Client: What is the target?

Consultant: It is a hemagglutinin from Xanthomonas oryzae, possibly just one domain of it. The site lies near the end of the chain, along exposed strands and the loops beside them.

Client: Here is the target sequence: MSTDTLHRNGAIVAQGQARLGLASVDNSSAGVLSAAGNFTLTAATLDNTSGRVQGGQNLTLQLSGALANQAGLVTTRNLLTLNAATVDNRNTRANALQGLQAGQLQVQAQALDNRQGQVMHPTCRRVR

And here is the starting design, a 64-residue minibinder: MKKEKKYEVDGDTVYVSVERLGDRVRLTIRREYNDDPDDFMEVTITVPENGLISRDDIEKSVID

A model of the two together, with the target as the first chain:
Amino acid sequence: MSTDTLHRNGAIVAQGQARLGLASVDNSSAGVLSAAGNFTLTAATLDNTSGRVQGGQNLTLQLSGALANQAGLVTTRNLLTLNAATVDNRNTRANALQGLQAGQLQVQAQALDNRQGQVMHPTCRRVR
Amino acid sequence: MKKEKKYEVDGDTVYVSVERLGDRVRLTIRREYNDDPDDFMEVTITVPENGLISRDDIEKSVID
Repeated sequence: MSTDTLHRNGAIVAQGQARLGLASVDNSSAGVLSAAGNFTLTAATLDNTSGRVQGGQNLTLQLSGALANQAGLVTTRNLLTLNAATVDNRNTRANALQGLQAGQLQVQAQALDNRQGQVMHPTCRRVR
Repeated sequence: MKKEKKYEVDGDTVYVSVERLGDRVRLTIRREYNDDPDDFMEVTITVPENGLISRDDIEKSVID
């Protein structure tokens, strides 16, 4: 199910697994993208400023461009795999529900900006 | 070349390693809770050598 652009307007919640192929994703105004199982999002860009992207098991963000995650949360229970050209994880330490959080995290990018950022907050450690 | 440092935090052991992979660098931070190698969290970040700002904030996220 590919669309050109997804604009947030509240929550999109899959009861099981989800696989989305999109061009641009705007999840920025407290948007929620969630799947109860494995969640794969393929897109050019994802603006998750102040938003939440959540998987239930493994979460894969495959981006050809930028992830904007200021004040946002990207989280899953097991493995978070993030491929992007750039990752902006600045200003994600305001509370424990921000940043990039998973049992294991793998990031590949050309640039990652983590100033004032939170990656793998201690209280979000993996639980089997 | 791989370089590794070890920290002890509240009964946990934290390993921080940096490995050069051609024109990229892989930073791995692993925290083993109560020194149990089966109870851990792990972060692996692979970027070009000057692609990461700020490594100190990432390490603080794992250690805090």

How do they meet?

Consultant: The binder's fourth strand pairs with the target's backbone from Leu105 to Ala109. The following loop runs along target Leu112 to Arg115, and the binder's helix lies by Val119 and Arg93. Residues numbered up to 64 are the binder's, and those from 93 upward are the target's. All structures and effects on binding here are presumably reasonable estimates from a structure prediction model, and none is measured.

Client: With that as the baseline, what do Y33L, M41F, E42R and I53K do?

Consultant: The combination is computed to be unfavorable. In the binder's loops, Leu33 touches target Cys124 where tyrosine lay against Arg125, and Lys53 brings positive charge near Arg115. On the pairing strand, Arg42 keeps its backbone bond and Phe41 reaches more of the target, but neighboring Val43 loses Met120. No single cause stands out.

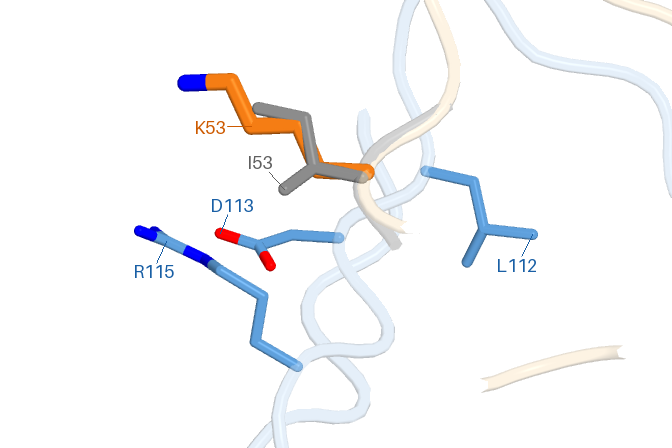
I53K near target Leu112, Asp113 and Arg115, with the old side chain gray, the new one orange and target residues blue. Dashes in these pictures mark polar contacts in a single prediction; the description keeps to bonds found in a majority of the models.

Client: What about P48Q with L52V?

Consultant: This design is predicted to be damaging. Unlike proline, Gln48 at the strand's end has a backbone NH, and it gains hydrogen bonds to target Gln110. However, the shorter Val52 in the loop hardly reaches Leu112, and that lost hydrophobic contact may outweigh the gain.

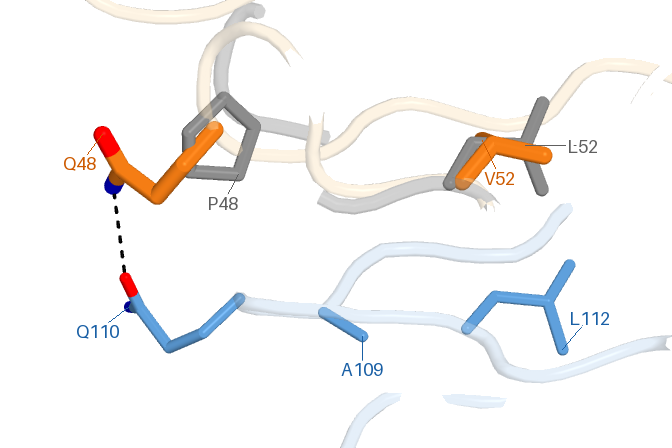
P48Q and L52V with target Ala109, Gln110 and Leu112.

Client: And L52E, K60V and D64V?

Consultant: They are predicted to be severely damaging, leaving no reliable binding arrangement. Binder Lys60 in the helix and Asp64 at the tail only grazed the target. Putting a charge where Leu52 covered hydrophobic Leu112 is the likelier problem, though that is an inference.

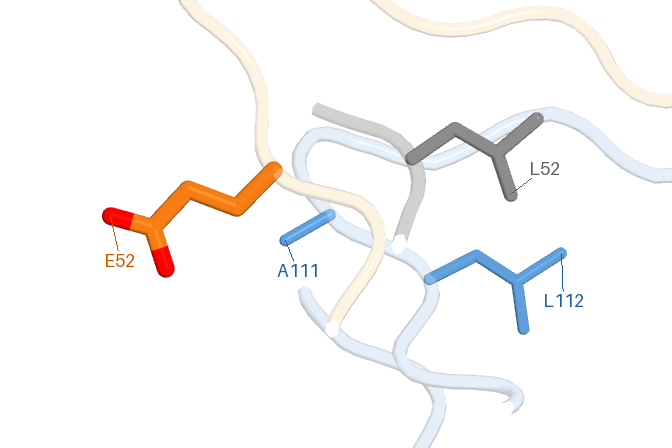
L52E overlaid on the baseline pose, near target Ala111 and Leu112.

Client: How do E42S and I53V compare with the baseline?

Consultant: They are predicted to be tolerated, with essentially no change. Ser42 keeps the backbone bond to target Leu105 and adds one to Gly103, while Val53 keeps those to Leu112 and Asn114. Both positions bond through the main chain, which may explain their latitude. The starting design remains the baseline.

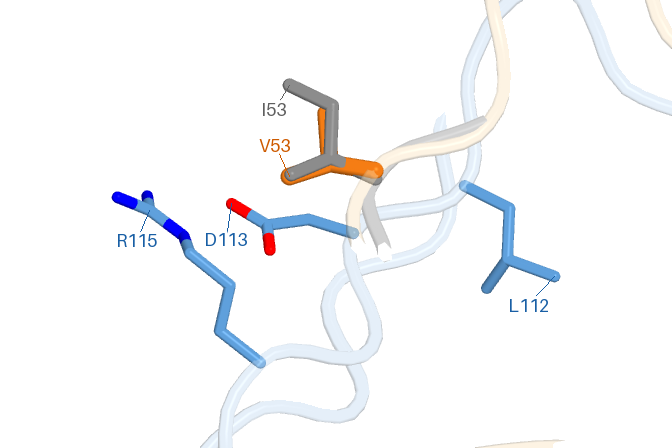
I53V beside target Leu112, Asp113 and Arg115.

Client: What happens with R24Y and P48Y?

Consultant: The pair is computed to be highly unfavorable, and no dependable complex emerges. Arg24, on the binder's third strand, hydrogen-bonded to the backbone of target Ala109, and Pro48 rested against Gln110. Two large rings may crowd this end of the site.

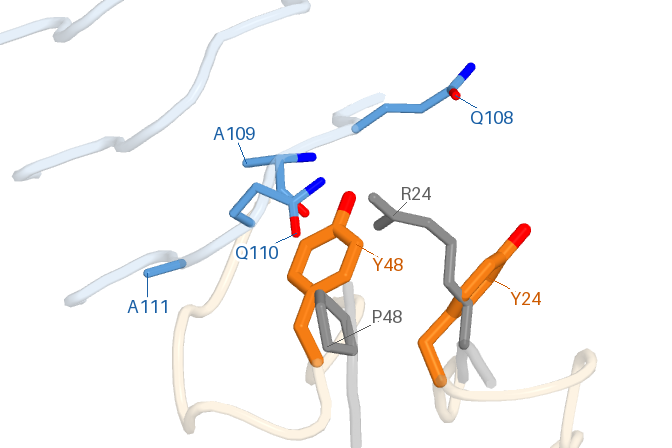
P48Y and R24Y superimposed on the baseline pose, with target Gln108, Ala109, Gln110 and Ala111.

Client: What of M41I, P48A and I53K?

Consultant: This set is predicted to be advantageous and becomes the baseline. Ile41, a branched residue suited to strands, keeps target Met120 and adds Arg125. Ala48 gains a backbone bond to Gln110, plausibly extending the pairing, and binder Val47 shifts from Ala109 to Ala111. Lys53 reaches Asp113 but also sits near like-charged Arg115. It appeared in the unfavorable first design too, so its own effect is unclear.

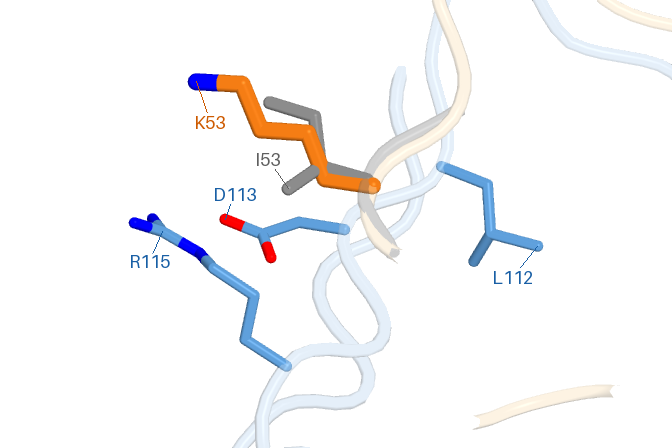
I53K with target Leu112, Asp113 and Arg115.

Client: Suppose I add I29V, Y33F, T44I and D64N.

Consultant: The result is computed to be favorable, and all four carry forward. The contacts do little to explain it. Val29 on the third strand has no lasting target contact, Phe33 still lies against Arg125, Ile44 keeps the backbone bonds to Leu105 and Val107, and Asn64 only brushes the target. Helix residue Ile58 gains target Val119 as Val43 loses it.

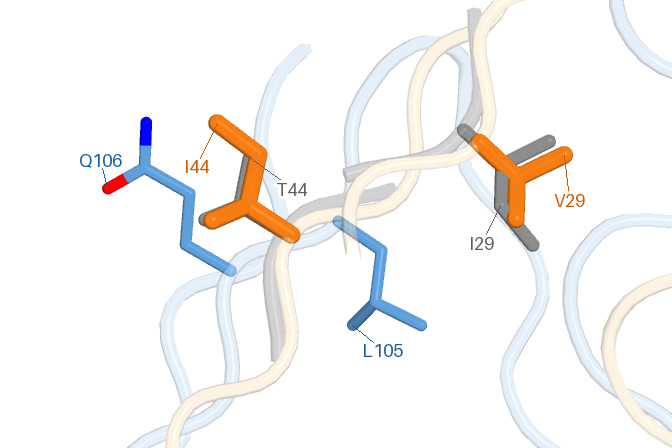
T44I and I29V, shown with target Leu105 and Gln106.

Client: Next, F33Y, F40L, I58Y and S61D?

Consultant: These are predicted to be very damaging. Tyr33 retains target Arg125, but Leu40 gives up the strand's contact with Gln104. The helix loses its hold, since Ile58 touched Asn114 and Val119, Ser61 hydrogen-bonded to Arg93 and the Val119 backbone, and neither replacement engages steadily. A bulky ring and a carboxylate probably fit poorly there, and new salt bridges to Arg125 and Arg126 do not compensate.

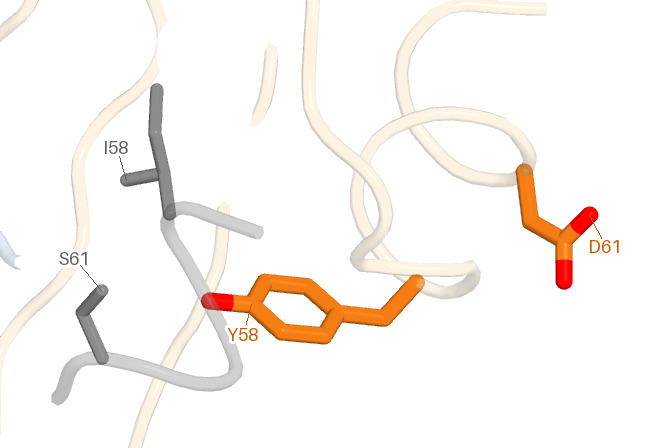
S61D and I58Y, with the old binder overlaid on the new pose and no target residue close enough to draw.

Client: How about D36E, F40E, T46Y and D57E?

Consultant: That design is computed to be strongly unfavorable, with no trustworthy placement on the target. Loop residue Asp36 had no stable contact, but Phe40 lay against target Gln104, Thr46 paired with Val107 and Ala109, and Asp57 in the helix bonded to the Gln116 backbone. Changing both ends of the pairing strand may unsettle it.

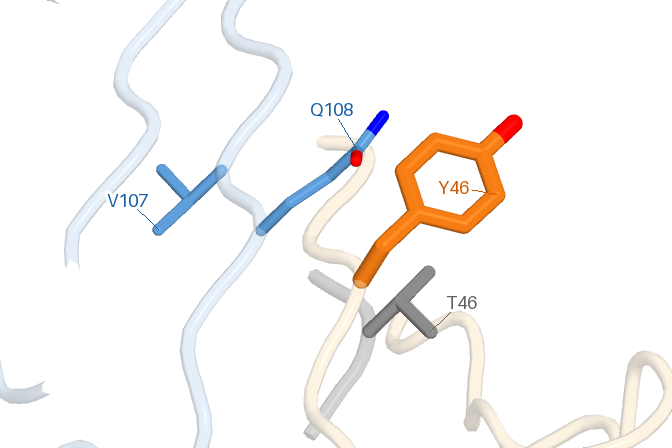
T46Y beside target Val107 and Gln108.

Client: And E42N, I45F, L52V and S61W?

Consultant: Together they are predicted to be heavily damaging. Phe45 on the strand and Trp61 on the helix both reach target Leu112 and Val119, but Ser61's bond to Arg93 disappears, as do the helix contacts with Gln116 and, through Ile58, Asn114. The rings may wedge the helix out of position. Val52 again slips from Leu112, and Asn42 drops a backbone bond to Gly103.

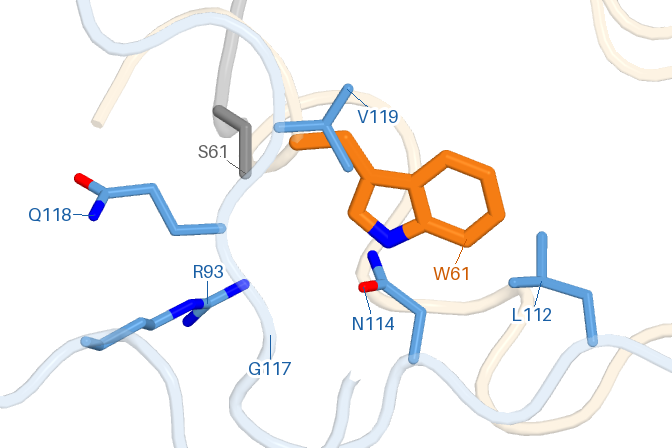
S61W among target Arg93, Leu112, Asn114, Gly117, Gln118 and Val119.

Client: What do I45V and S54G do?

Consultant: They are predicted to be advantageous, giving a new baseline. Val45 keeps target Val107 and Leu112 with less bulk. In the loop, Ser54 only skimmed Asn114, whereas Gly54 hydrogen-bonds to it through the backbone, perhaps because glycine can adopt angles that strain other residues. Binder Phe33 also gains Pro122. The credit cannot be divided between the two substitutions.

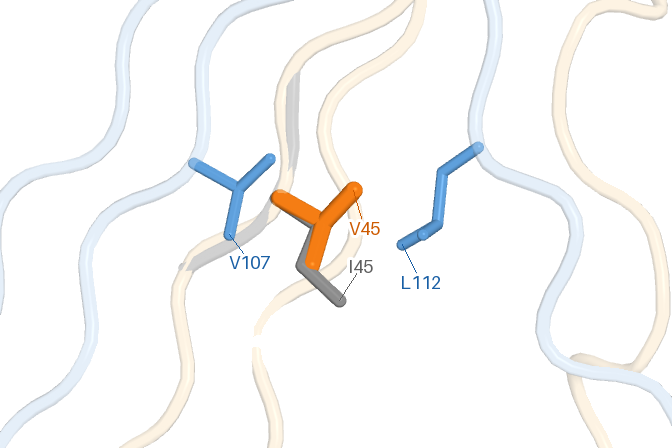
I45V against target Val107 and Leu112.

Client: Where do R24S, F33M, V43I and I58T lead?

Consultant: They are computed to be deeply unfavorable, and the binder finds no convincing position. Ser24 is probably too short for arginine's bond to target Ala109, and Met33 removes the ring that lay on Pro122 and Arg125. Ile43 adds bulk where valine met Leu105, Val119 and Met120, while Thr58 shortens the side chain facing Asn114. Any of these could contribute.

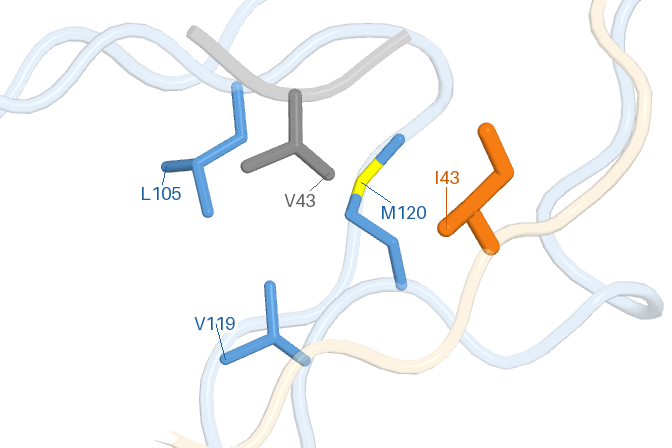
V43I placed on the baseline pose, with target Leu105, Val119 and Met120.

Client: What about F40G, V45P, A48L and K53P?

Consultant: The effect is predicted to be severely damaging, with no credible complex. Proline lacks a backbone NH, so it probably distorts the strand at 45, over target Val107, and disrupts the loop's bonding to Leu112 and Asn114 at 53. Gly40 also removes the ring beside Gln104, and Leu48 adds bulk by Gln110.

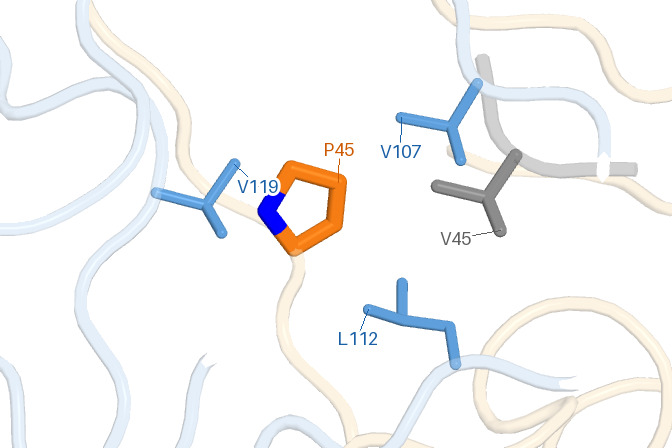
V45P overlaid on the baseline pose, near target Val107, Leu112 and Val119.

Client: And L52R, K60F and V62I?

Consultant: This trio is computed to be very unfavorable, again without a reliable arrangement. Helix residues Lys60 and Val62 had only glancing contacts, with target Arg93 and around Val119. As with L52E, a charge replaces the leucine against Leu112, which suggests that this spot needs a hydrophobic partner, although neither substitution appears alone.

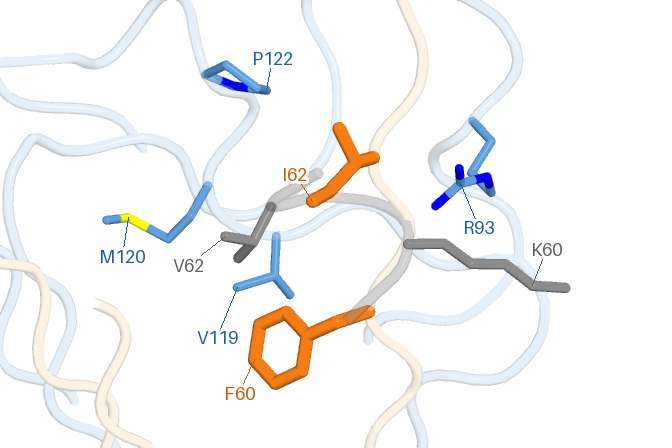
V62I and K60F superimposed on the baseline pose, with target Arg93, Val119, Met120 and Pro122.

Client: How does E42F fare with V45F?

Consultant: The pair is predicted to be strongly damaging. Phe42 keeps its backbone pairing but replaces a glutamate whose side chain bonded to target Gln104. Phe45 spreads onto Leu105 and Val119, yet binder Val47 loses Ala111 and Phe33 loses Pro122. An oversized side chain may shift the whole strand.

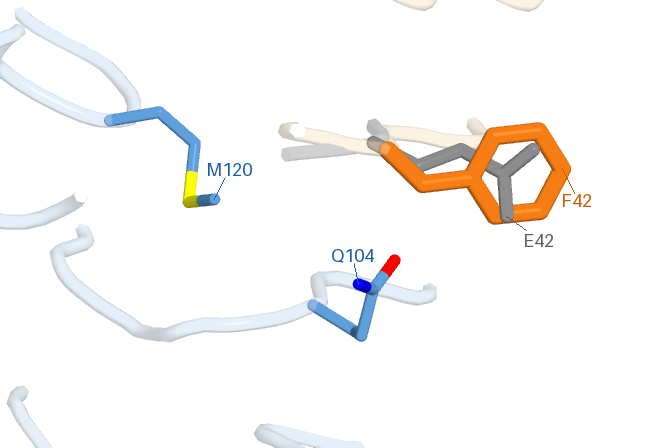
E42F near target Gln104 and Met120.

Client: What about R31V and N64S?

Consultant: They are computed to be unfavorable. Arg31 on the third strand and Asn64 at the tail only brushed the target around Pro122, and the shorter replacements touch it even less. Phe33 loses Pro122 and Glu42 loses its bond to Gln104, so these peripheral residues may support their neighbors.

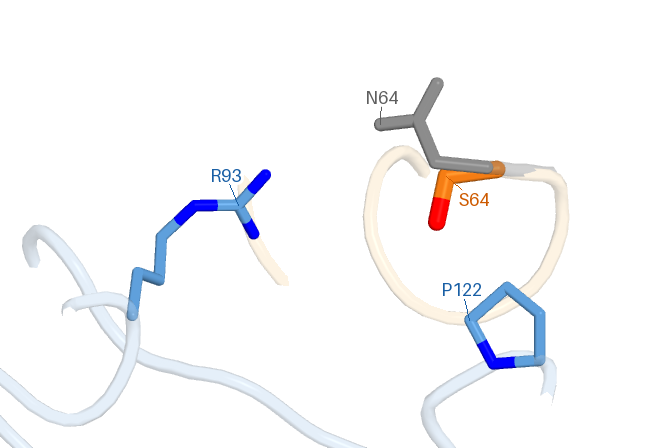
N64S with target Arg93 and Pro122.

Client: And D39E, I41V, V45F and S61A?

Consultant: That combination is predicted to be damaging. Loop residue Glu39 trades the salt bridge to target Arg125 for contacts with Arg126 and Arg128, and Val41 also loses Arg125. Ala61 lacks serine's hydroxyl and loses the hydrogen bonds to Arg93 and Val119, though Asp57 gains a salt bridge to Arg93. Phe45 again touches more of the target while Val47 loses Ala111.

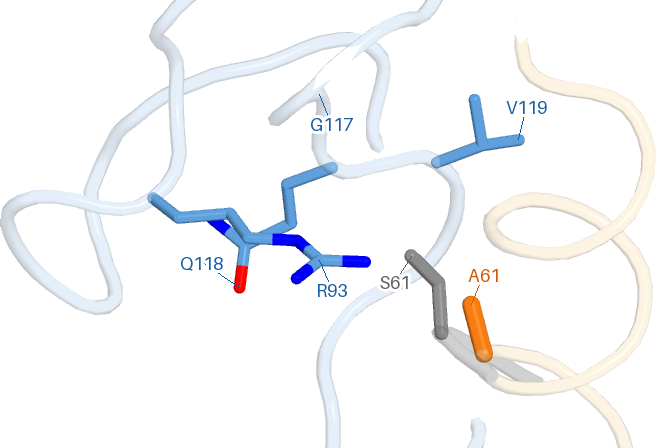
S61A beside target Arg93, Gly117, Gln118 and Val119.

Client: What do E42I and A48L give?

Consultant: The outcome is computed to be unfavorable. Both keep their backbone bonds, and Leu48 still meets target Gln110. Ile42 rests against Gln104 without glutamate's hydrogen bond, and binder Phe40 loses Gln104. That may matter, but E42S was tolerated in an earlier design, so glutamate itself may not be essential.

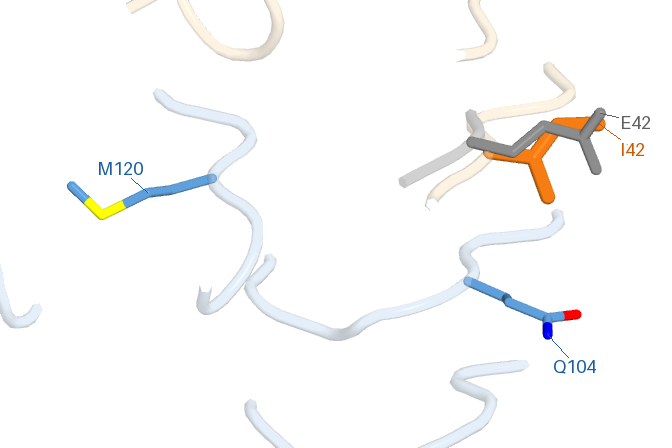
E42I with target Gln104 and Met120.

Client: How about F33L, I44T and V45I?

Consultant: These are predicted to be damaging. Thr44 and Ile45 restore the starting residues and keep the same strand contacts. Leu33 loses target Pro122 and scarcely reaches Arg125, perhaps because a flat ring suits proline and arginine better. The bonds from Glu42 to Gln104 and from Ser61 to Arg93 also disappear.

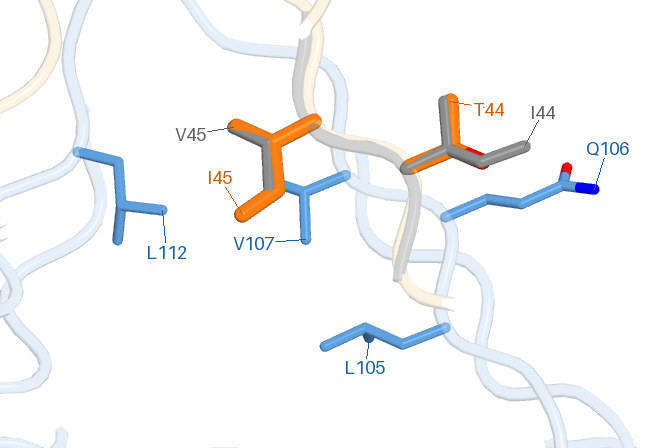
I44T and V45I along target Leu105, Gln106, Val107 and Leu112.

Client: Which design is best overall?

Consultant: The baseline reached with I45V and S54G, which also carries I29V, Y33F, M41I, T44I, P48A, I53K and D64N. It is computed to be far more favorable than the start, and its interface is predicted with confidence.

Its sequence is: MKKEKKYEVDGDTVYVSVERLGDRVRLTVRREFNDDPDDFIEVIVTVAENGLKGRDDIEKSVIN

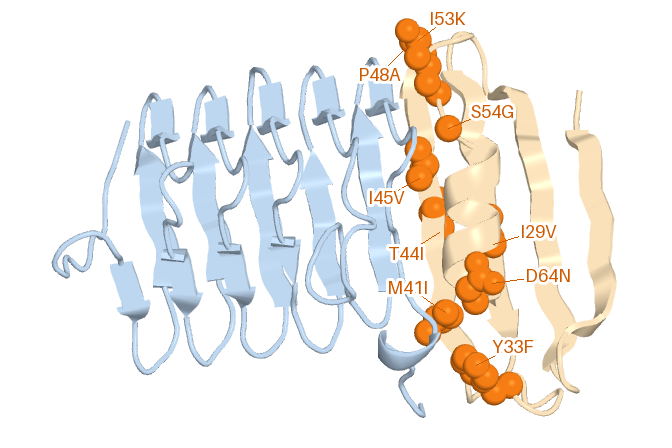
The final complex, with the target pale blue, the binder pale orange and side chains that differ from the start as orange spheres.

Client: So what does this target want from a binder?

Consultant: The predictions favor continuous backbone pairing, with binder positions 42, 44, 46 and 48 along target Leu105 to Gln110, then 51, 53 and 54 along Leu112 to Asn114. Alanine at 48 and glycine at 54 suit that path. They also favor modest aliphatic side chains, namely Ile41, Val43, Val45, Val47 and Leu52, over the target's Met120, Leu105, Val119, Val107, Ala111 and Leu112.

Around that core, the favored binder has an aromatic ring at 33 by Pro122 and Arg125, Phe40 by Gln104, and Ile58 by Asn114. Its polar anchors are Arg24 to Ala109, Asp39 to Arg125, Asp57 to Gln116, and a small hydroxyl at 61 to Arg93 and Val119.

The predictions argue against charged or shorter residues at 52, proline at 45 or 53, and large rings at 45, 58 or 61. Since the substitutions all come in groups, these preferences are inferences, but extra contact from bulk repeatedly coincides with lost contacts elsewhere and weaker predicted binding.